The target is the protein-export protein SecB from Azoarcus sp.: MTENAQPMFSIEKIYIKDLSLEVPNAPKIFLERDTPQISVQLRTEGNTVDEGLYEVTLTVTVSATLGEDRSVFLVEVAQAGVFQIRNVPPAELEPVMMIGCPNILFPYAREAVSAAVSRAGFQPIVLAPVNFEALYQQQQAAKEGGDVAIQ

The starting design is a 64-residue minibinder: QSSYSMDYGYNPPVYYPDDDDDDDEDETEAARANRITKAEYLELQREADESFARIFNRVFFGIQ

The predicted pose of the binder on its target:
């Protein structure tokens, strides 16, 4: 193997930046027997902290509703990590940050969501595994769809 | 300052760990509103693991 400034990846820290749980219609909501509809939204953000050092945040928003507008619970987790990414080809930086890092963070976010839902008094749920590579490729193909000013 | 942001138009399904084992496979498709079976969960997990490994092997270990 020929070495020339060895590529490097290191997890420096994993932490929750924001965690919110709301049960706006308690206690009467606990009288309901119907299965709520679960809606999950994912967002990934990456920011440069310093040269070769990045914060990647995976924000997961889980909303449970009955019928049209009756909220059962709302959970949001901003699951973050600080990563060293050095000596990689420039074209690989974005895939590492937008596919690789979210893959690392997702199990932590999944656990946080399950715990929050259980602490709210509801049947725990487990977020299904996500293929971030497929989502990344889908976004690249879509160009923008007019959805650029999210941050 | 360089920043990246992706807001996915994807609504991943959920798994309910309290479900009976094989009995869940008798549910109709209508009863599966935004949920998956354990078998589907495991398949998705394998797919995610393979994708992660492929990217990291390529970028950090030079394997393709």
């Amino acid at each position: 193997m020929t070495e020339n400034a060895q590529p490097m990846f290191s997890i420096e820290k994993i932490y929750i930046k924001d965690l919110s749980l709301e049960v706006p219609n308690a206690p009467k909501i606990f009288l309901e027997r119907d299965t709520p509809q679960i809606s999950v939204q994912l967002r990934t953000e990456g920011n440069t902290v310093d040269e070769g050092l990045y914060e990647v945040t995976l924000t997961v928003t889980v909303s449970a509703t009955l019928g049209e507008d009756r909220s059962v619970f709302l959970v949001e987790v901003a699951q973050a990590g600080v990563f060293q990414i050095r000596n990689v080809p420039p074209a690989e930086l974005e895939p590492v940050m937008m596919i690789g890092c979210p893959n690392i963070l997702f199990p932590y976010a999944r656990e946080a969501v399950s715990a929050a839902v259980s602490r709210a008094g509801f049947q725990p749920i487990v977020l299904a595994p996500v293929n971030f590579e497929a989502l990344y490729q889908q976004q690249q193909a879509a160009k923008e769809g007019g959805d650029v000013a999210i941050q | 300052q360089s920043s990246y942001s992706m807001d996915y138009g994807y609504n991943p399904p959920v798994y309910y760990p309290d479900d009976d084992d094989d009995d869940d496979e008798d549910e109709t498709e209508a009863a599966r509103a935004n949920r998956i079976t354990k078998a589907e969960y495991l398949e998705l997990q394998r797919e995610a693991d393979e994708s992660f490994a492929r990217i990291f092997n390529r970028v950090f270990f030079g394997i393709q």

The binder's opening strand pairs with the target strand around Thr44, and its next loop follows target residues 123–130. Its second helix crosses target Pro129 toward a largely nonpolar patch around target Phe9 and Val96. All structures and binding outcomes here are computed predictions, and none has been measured.

Each design is made from the reference, the best design so far, and compared with it. Mutated residues always belong to the binder, and the partners they touch belong to the target.

Problem. Asn34 hydrogen-bonds to the backbone of target Ile38, Ala48 grazes Asn103, and Val59 and Phe60 rest against Val88 and Val96. What does Asn34Glu/Ala48Leu/Val59Glu/Phe60Tyr do?

Solution. The predicted loss is large, and the starting design remains the reference. No reliable pose emerges, so the new contacts are unknown. Placing Glu59 beside nonpolar side chains and target Glu92 is one plausible cost.

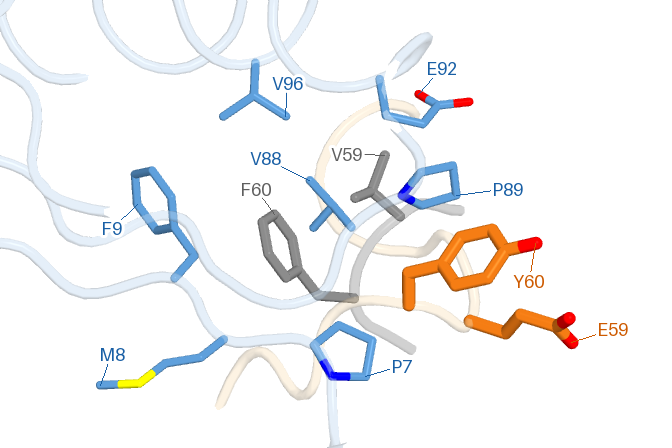
Phe60Tyr and Val59Glu, with old side chains gray and new ones orange, near target Phe9, Val88, Glu92 and Val96 in blue. Here and below, any dashes link polar atoms that lie close in one sampled model; the discussion ignores those that don't recur across predictions.

Problem. Phe52 lies against target Gly100, Asn103 and Ile104, while Phe61 has no lasting partner. How does Phe52Trp/Phe61Trp fare?

Solution. It is expected to hurt and is dropped. Trp52 meets the same partners, and Trp61 still finds none. The larger rings seem to add little, though the contacts do not explain the loss.

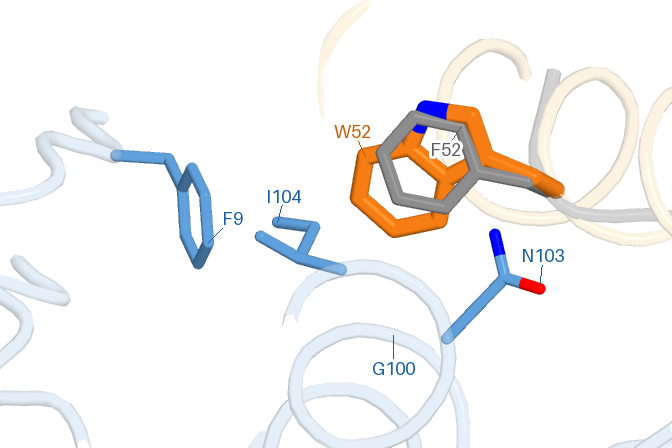
Phe52Trp with target Phe9, Gly100, Asn103 and Ile104.

Problem. Pro12 touches target Val40, Leu42 and Val130, and Glu27 has no steady partner. Tyr41 hydrogen-bonds to Arg110, and Ser51 to Glu133. What follows from Pro12Val/Glu27Met/Tyr41Phe/Ser51Gly?

Solution. A predicted gain makes this the reference. Val12 forms a backbone hydrogen bond with target Val40, and Met27 reaches Thr35. Phe41 stays on Val126, Ala128 and Pro129, while the hydrogen bonds from positions 41 and 51 vanish. Valine's backbone NH, which proline lacks, may contribute, but no mutation is isolated.

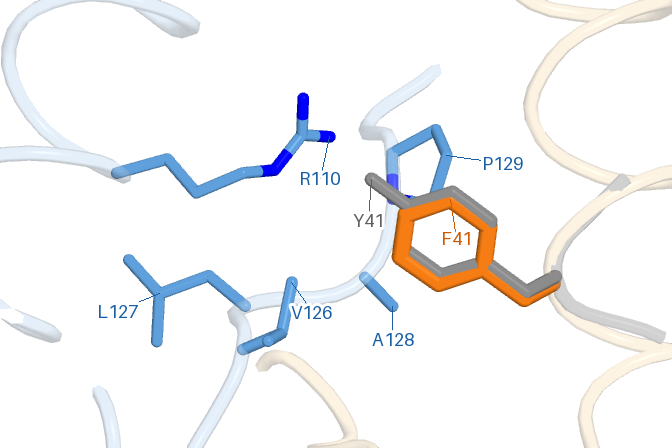
Tyr41Phe with target Arg110, Val126, Ala128 and Pro129.

Problem. Gln1 leans on target Thr48, Asp19 brushes Gln123, and the binder's Leu42 makes no steady contact. What is expected of Gln1Arg/Asp19Leu/Leu42Glu?

Solution. The design is predicted to strengthen binding and becomes the reference. Arg1 hydrogen-bonds to target Asn47, and binder Tyr16 picks up Thr35. Contacts at positions 19 and 42 hardly change. The new bond may help, as may a polar residue at a position clear of the target.

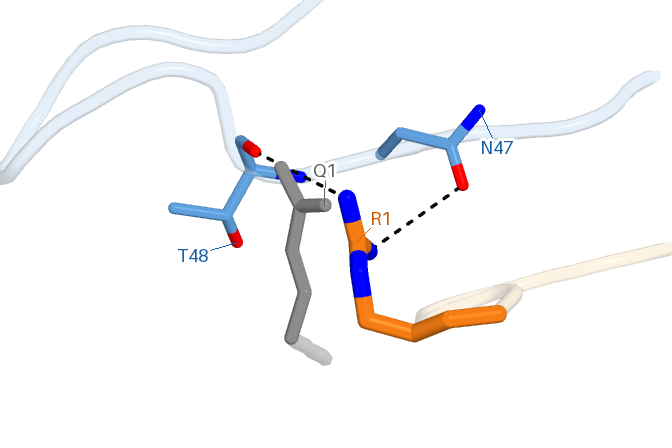
Gln1Arg near target Asn47 and Thr48, with the old binder overlaid on the new pose.

Problem. Arg1 bonds to target Asn47, Tyr4 covers Leu93, Glu94, Met97 and Met98, Leu19 skims Gln123, and Phe52 sits by Gly100, Asn103 and Ile104. How does Arg1Tyr/Tyr4Gln/Leu19Tyr/Phe52Gln compare?

Solution. It gives a predicted loss and is set aside. Tyr1 and Tyr19 add contacts, and Gln52 hydrogen-bonds to target Gly100 and Asn103. Gln4 keeps its strand pairing but leaves the target helix uncovered, which may outweigh those additions.

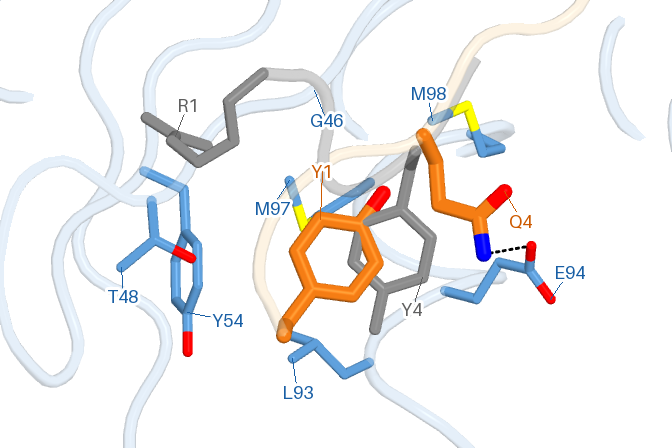
Tyr4Gln and Arg1Tyr with target Gly46, Thr48, Leu93 and Met97.

Problem. Asp26 pairs its backbone with target Thr35, and Phe52 still rests on Gly100, Asn103 and Ile104. What does Asp26Gly/Phe52Asn do?

Solution. The pair is expected to help and is carried forward as the reference. Gly26 keeps the backbone bond. Asn52 hydrogen-bonds to target Asn103 and the backbones of Val130, Phe132 and Glu133, while binder Ile55 settles against Val96 and Ile99. A short amide seems well matched to these polar groups, although glycine's flexibility could also contribute.

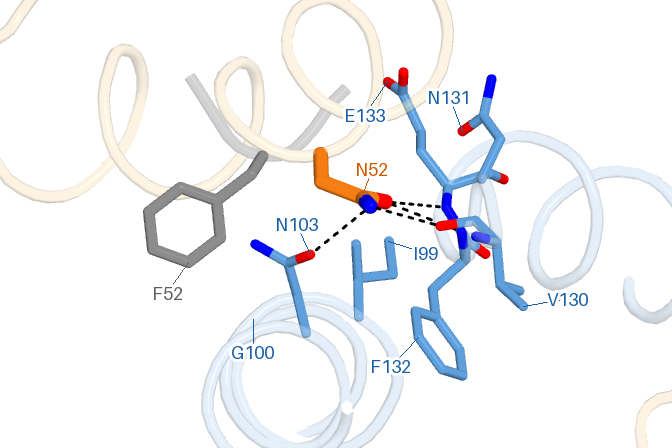
Phe52Asn with target Asn103, Val130, Asn131, Phe132 and Glu133.

Problem. Ala30 touches target Gln37, and Gly51 only grazes Asn131 and Glu133. What happens with Ala30Gln/Gly51Lys?

Solution. Binding is predicted to weaken, so the reference stands. Gln30 keeps the same partner, and Lys51 forms no salt bridge with target Glu133. Farther away, binder Tyr4 trades Leu93 and Met97 for Met98. The local contacts offer no clear cause.

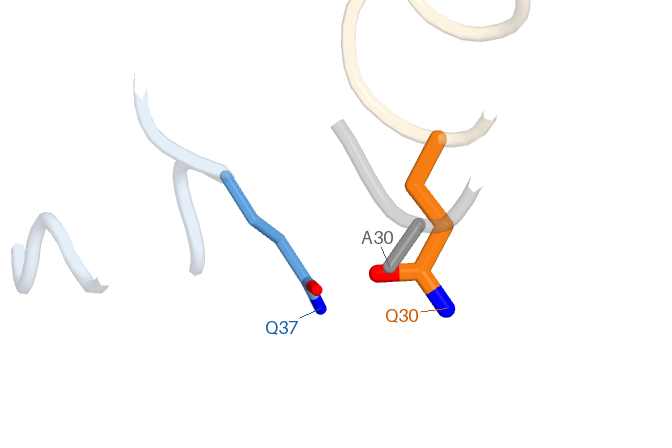
Ala30Gln beside target Gln37.

Problem. Pro17 lies on target Pro124 and Val126, Ile36 on Ala128, and Leu44 on Pro129. How does Pro17Lys/Ile36Gln/Leu44Val fare?

Solution. It is expected to hurt and is not kept. Val44 still meets target Pro129, but Lys17 and Gln36 make only glancing contact. Flexible polar side chains probably cover this nonpolar loop less well.

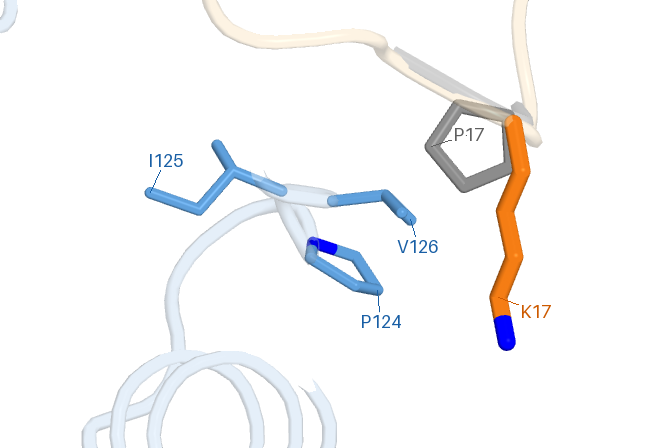
Pro17Lys with target Pro124, Ile125 and Val126.

Problem. Tyr10 touches target Leu135, Tyr16 meets Thr35, Gln123 and Ile125, and Met27 rests on Thr35. Ile55 fits against Pro95, Val96 and Ile99. What about Tyr10Ala/Tyr16Phe/Met27Asp/Ile55Tyr?

Solution. A large predicted loss leaves the reference in place. Ala10 retains target Leu135, Phe16 lies on Ile38 and Ile125, and Asp27 hydrogen-bonds to Thr35, but binder Gly26 loses its backbone bond. Tyr55 gives up Pro95 and Val96, suggesting that its ring fits poorly. The cost may well be shared.

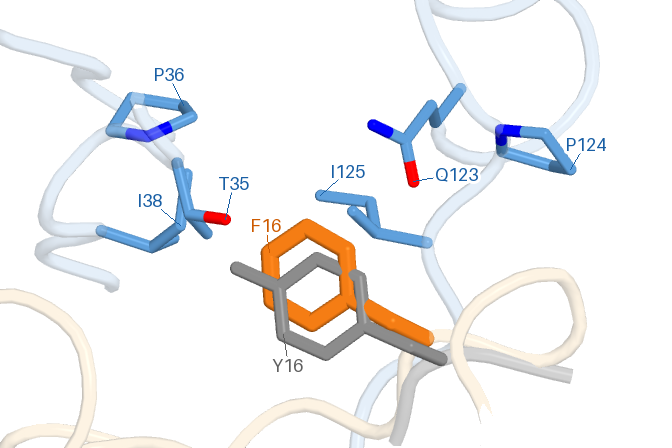
Tyr16Phe with target Thr35, Ile38, Gln123 and Ile125.

Problem. Pro17 contacts target Pro124 and Val126, and Phe41 spans Val126, Ala128 and Pro129. What is the effect of Pro17Asp/Phe41Asp?

Solution. The design is predicted to weaken binding sharply and is discarded. Asp17 retains only target Val126, and Asp41 only Pro129. Carboxylates are costly to pull out of water, and this nonpolar surface probably offers little in return.

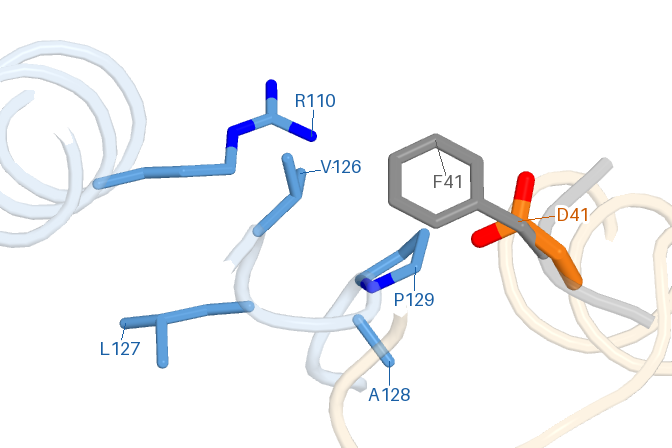
Phe41Asp with target Arg110, Val126, Ala128 and Pro129.

Problem. Asp7 brushes target Leu42, Arg43 and Gln139, Met27 touches Thr35, and Asn52 bonds to Asn103 and the backbone around Phe132. How does Asp7Pro/Met27Leu/Asn52Ile compare?

Solution. It is expected to hurt badly, and the reference holds. Leu27 keeps target Thr35. Ile52 touches Gly100 and Asn103, but its side chain cannot hydrogen-bond, a likely cost. Pro7 may also distort the binder's strand, since neighbouring Tyr8 loses its packing against target Leu42 and Arg43.

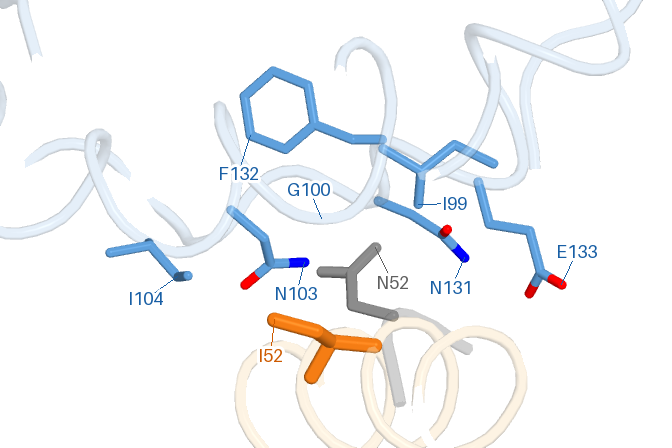
Asn52Ile with target Gly100, Asn103, Asn131 and Phe132.

Problem. Asn11 hydrogen-bonds to the backbone of target Val40, and Ala31 lightly touches Thr35, Pro36 and Gln37. What does Asn11Asp/Ala31Val do?

Solution. Predicted binding is essentially unchanged, and the reference is retained. Asp11 preserves the bond, Val31 sits against target Thr35 and Gln37, and binder Asp7 gains a salt bridge to Arg43. Extra contacts need not bring a predicted gain.

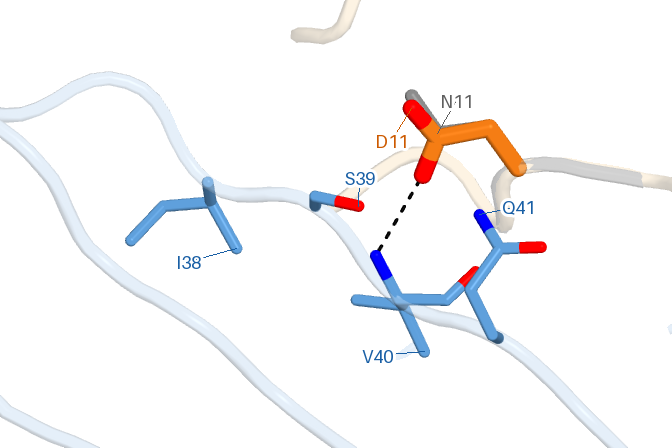
Asn11Asp with target Ile38, Ser39, Val40 and Gln41.

Problem. Met6 pairs with the backbone of target Thr44 and lies against Tyr136 and Gln139. Ala31 grazes Thr35, Leu44 covers Pro129, and Asn52 holds its polar network. What follows from Met6Gln/Ala31Met/Leu44Asn/Asn52Ser?

Solution. The result is a large predicted loss, and nothing is kept. Met31 touches target Thr35 and Asn44 stays on Pro129, but Gln6 loses its strand pairing and shifts to Leu135. Ser52 merely touches Asn103, perhaps too short to bridge the site. Either disruption could matter.

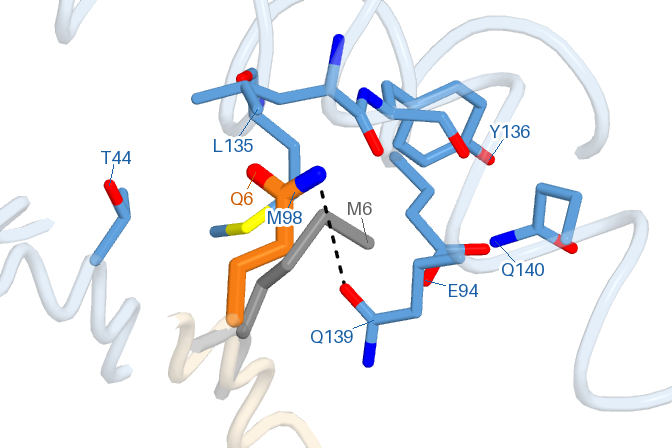
Met6Gln with target Thr44, Leu135, Tyr136 and Gln139.

Problem. Ala48 sits against target Asn131, while Arg54 and Arg58 form salt bridges with Glu133 and Glu92, respectively. How does Ala48Phe/Arg54His/Arg58His fare?

Solution. Binding is predicted to weaken greatly, so the design is dropped. His54 hydrogen-bonds to target Glu133, but histidine is mostly neutral and the salt bridges disappear. Phe48 reaches Asn103, Pro107 and Pro129, and may crowd binder Asn52, which loses its bonds to Val130 and Phe132.

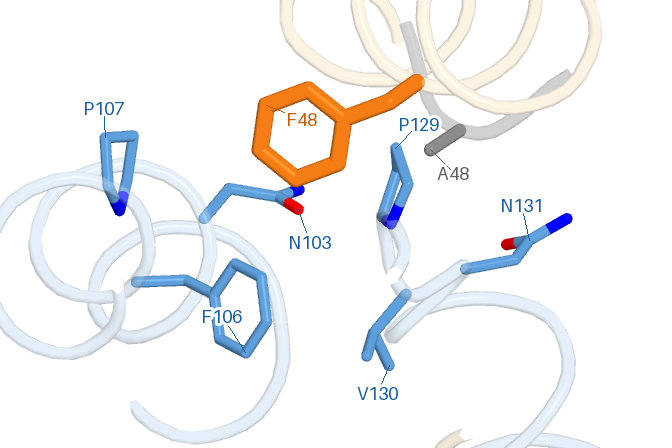
Ala48Phe with target Asn103, Pro107, Pro129 and Asn131.

Problem. Tyr8 nestles among target Leu42, Thr44, Phe132 and Leu135, with hydrogen bonds that include Thr44 and Met98. Tyr10 touches Leu135, Tyr16 lies on Gln123 and Ile125, and Gly26 pairs with Thr35. What is expected of Tyr8Lys/Tyr10Asn/Tyr16Ser/Gly26Asn?

Solution. This is a predicted loss, and the reference stays. Asn10 touches target Leu42 and Leu135, but Lys8 and Ser16 scarcely reach the target, and Asn26 has no steady partner. Lost aromatic packing is a likely contributor.

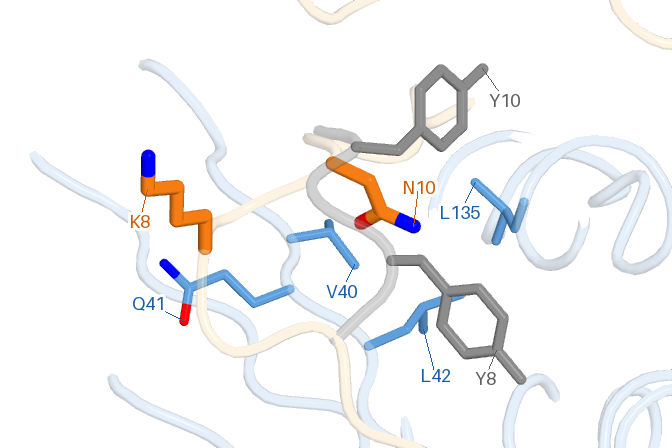
Tyr8Lys and Tyr10Asn near target Gln41, Leu42 and Leu135, with the old binder overlaid on the new pose.

Problem. Glu25 skims target Thr35, Gly26 bonds to its backbone, Asn34 bonds to that of Ile38, and Ile55 meets Pro95, Val96 and Ile99. What does Glu25Val/Gly26Ala/Asn34Leu/Ile55Val do?

Solution. It is expected to hurt and is set aside. Val25 remains peripheral, Ala26 and Leu34 lose the hydrogen bonds, and Val55 reaches only target Ile99. Binder Asn52 also loses part of its network, perhaps because the shorter valine seats the helix differently.

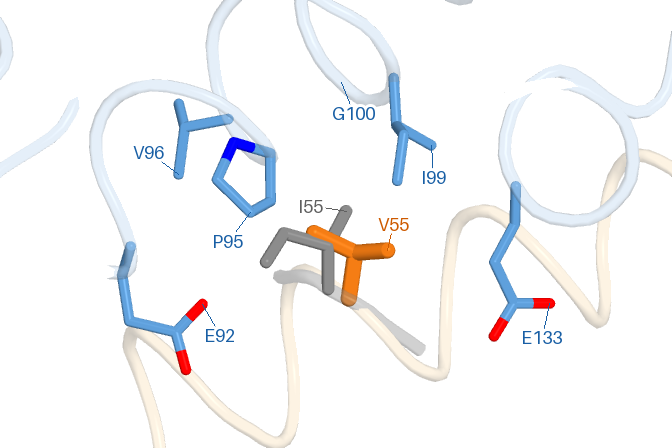
Ile55Val with target Pro95, Val96 and Ile99.

Problem. Val12 and Gly26 make backbone bonds to target Val40 and Thr35, respectively, and Met27 touches Thr35. What happens when Val12Pro/Gly26Asp/Met27Glu restores the starting residues?

Solution. The reversal is predicted to weaken binding and is not adopted. The backbone bonds disappear, and Glu27 only brushes target Thr35. This fits a role for the NH at position 12, without separating it from the other mutations.

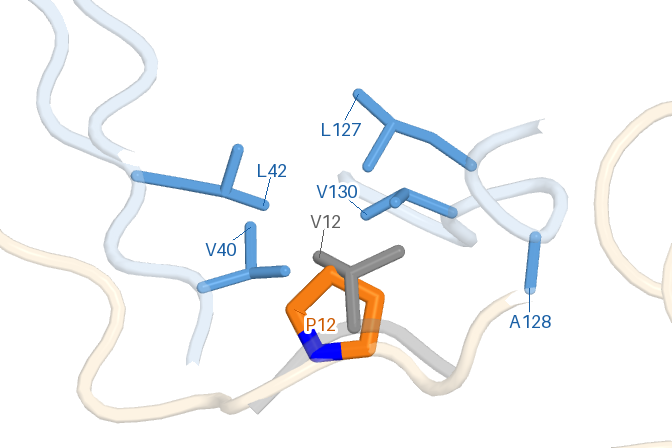
Val12Pro with target Val40, Leu42, Ala128 and Val130.

Problem. Ser2 pairs with target Thr48, Tyr8 occupies its site around Leu42 and Phe132, Ile36 covers Ala128, and Arg58 forms a salt bridge with Glu92. How does Ser2Gln/Tyr8Lys/Ile36Val/Arg58Met compare?

Solution. The predicted loss is large, and the reference stands. Gln2, Lys8 and Met58 have no lasting partners, Val36 hardly reaches target Ala128, and binder Val12 loses its backbone bond. Several separate anchors appear to loosen together.

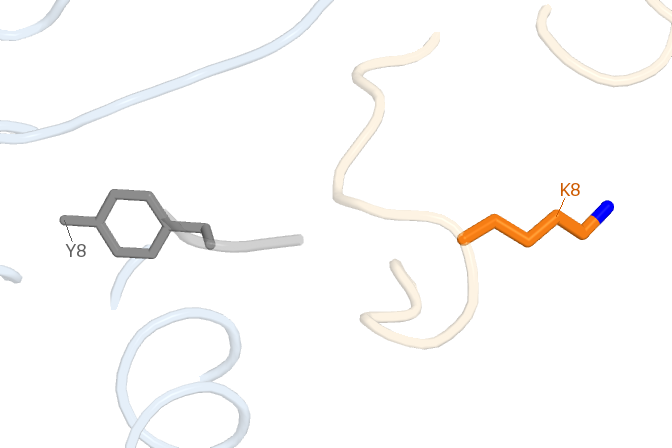
Tyr8Lys, with the old binder overlaid on the new pose and no target residues drawn.

The best design overall is the reference reached with Asp26Gly/Phe52Asn, which also carries Pro12Val/Glu27Met/Tyr41Phe/Ser51Gly and Gln1Arg/Asp19Leu/Leu42Glu. Its interface is confidently modelled, and its predicted gain over the start is large.

Its sequence is: RSSYSMDYGYNVPVYYPDLDDDDDEGMTEAARANRITKAEFEELQREADEGNARIFNRVFFGIQ

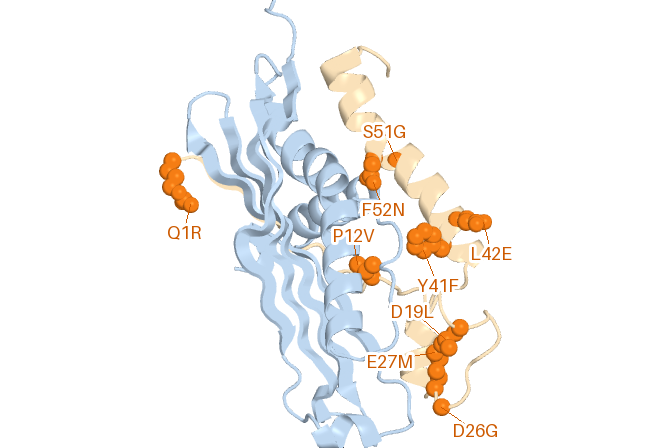
The whole final complex, with the target pale blue, the binder pale orange and side chains that differ from the start as orange spheres.

The predictions favor a binder that pairs its backbone with SecB's strand through binder positions 2, 4, 6, 8 and 12, with an available NH at 12 and large packing side chains at Tyr4, Met6 and Tyr8. They favor nonpolar cover for the target loop from Pro124 to Pro129, supplied by binder Pro17, Ile36 and Phe41. Along the binder's second helix, the preferred pattern is a small residue at 48, a hydrogen-bonding asparagine at 52, arginines at 54 and 58 facing target glutamates, and hydrophobic Ile55, Phe56, Val59 and Phe60.

Because the mutations come in groups, these preferences for single positions are inferences. The predictions argue against charges on the nonpolar patches, proline within the pairing segment, lysine in place of binder Tyr8, bulky rings at binder positions 48 and 55, and changes that break the hydrogen bonds of binder Asn52.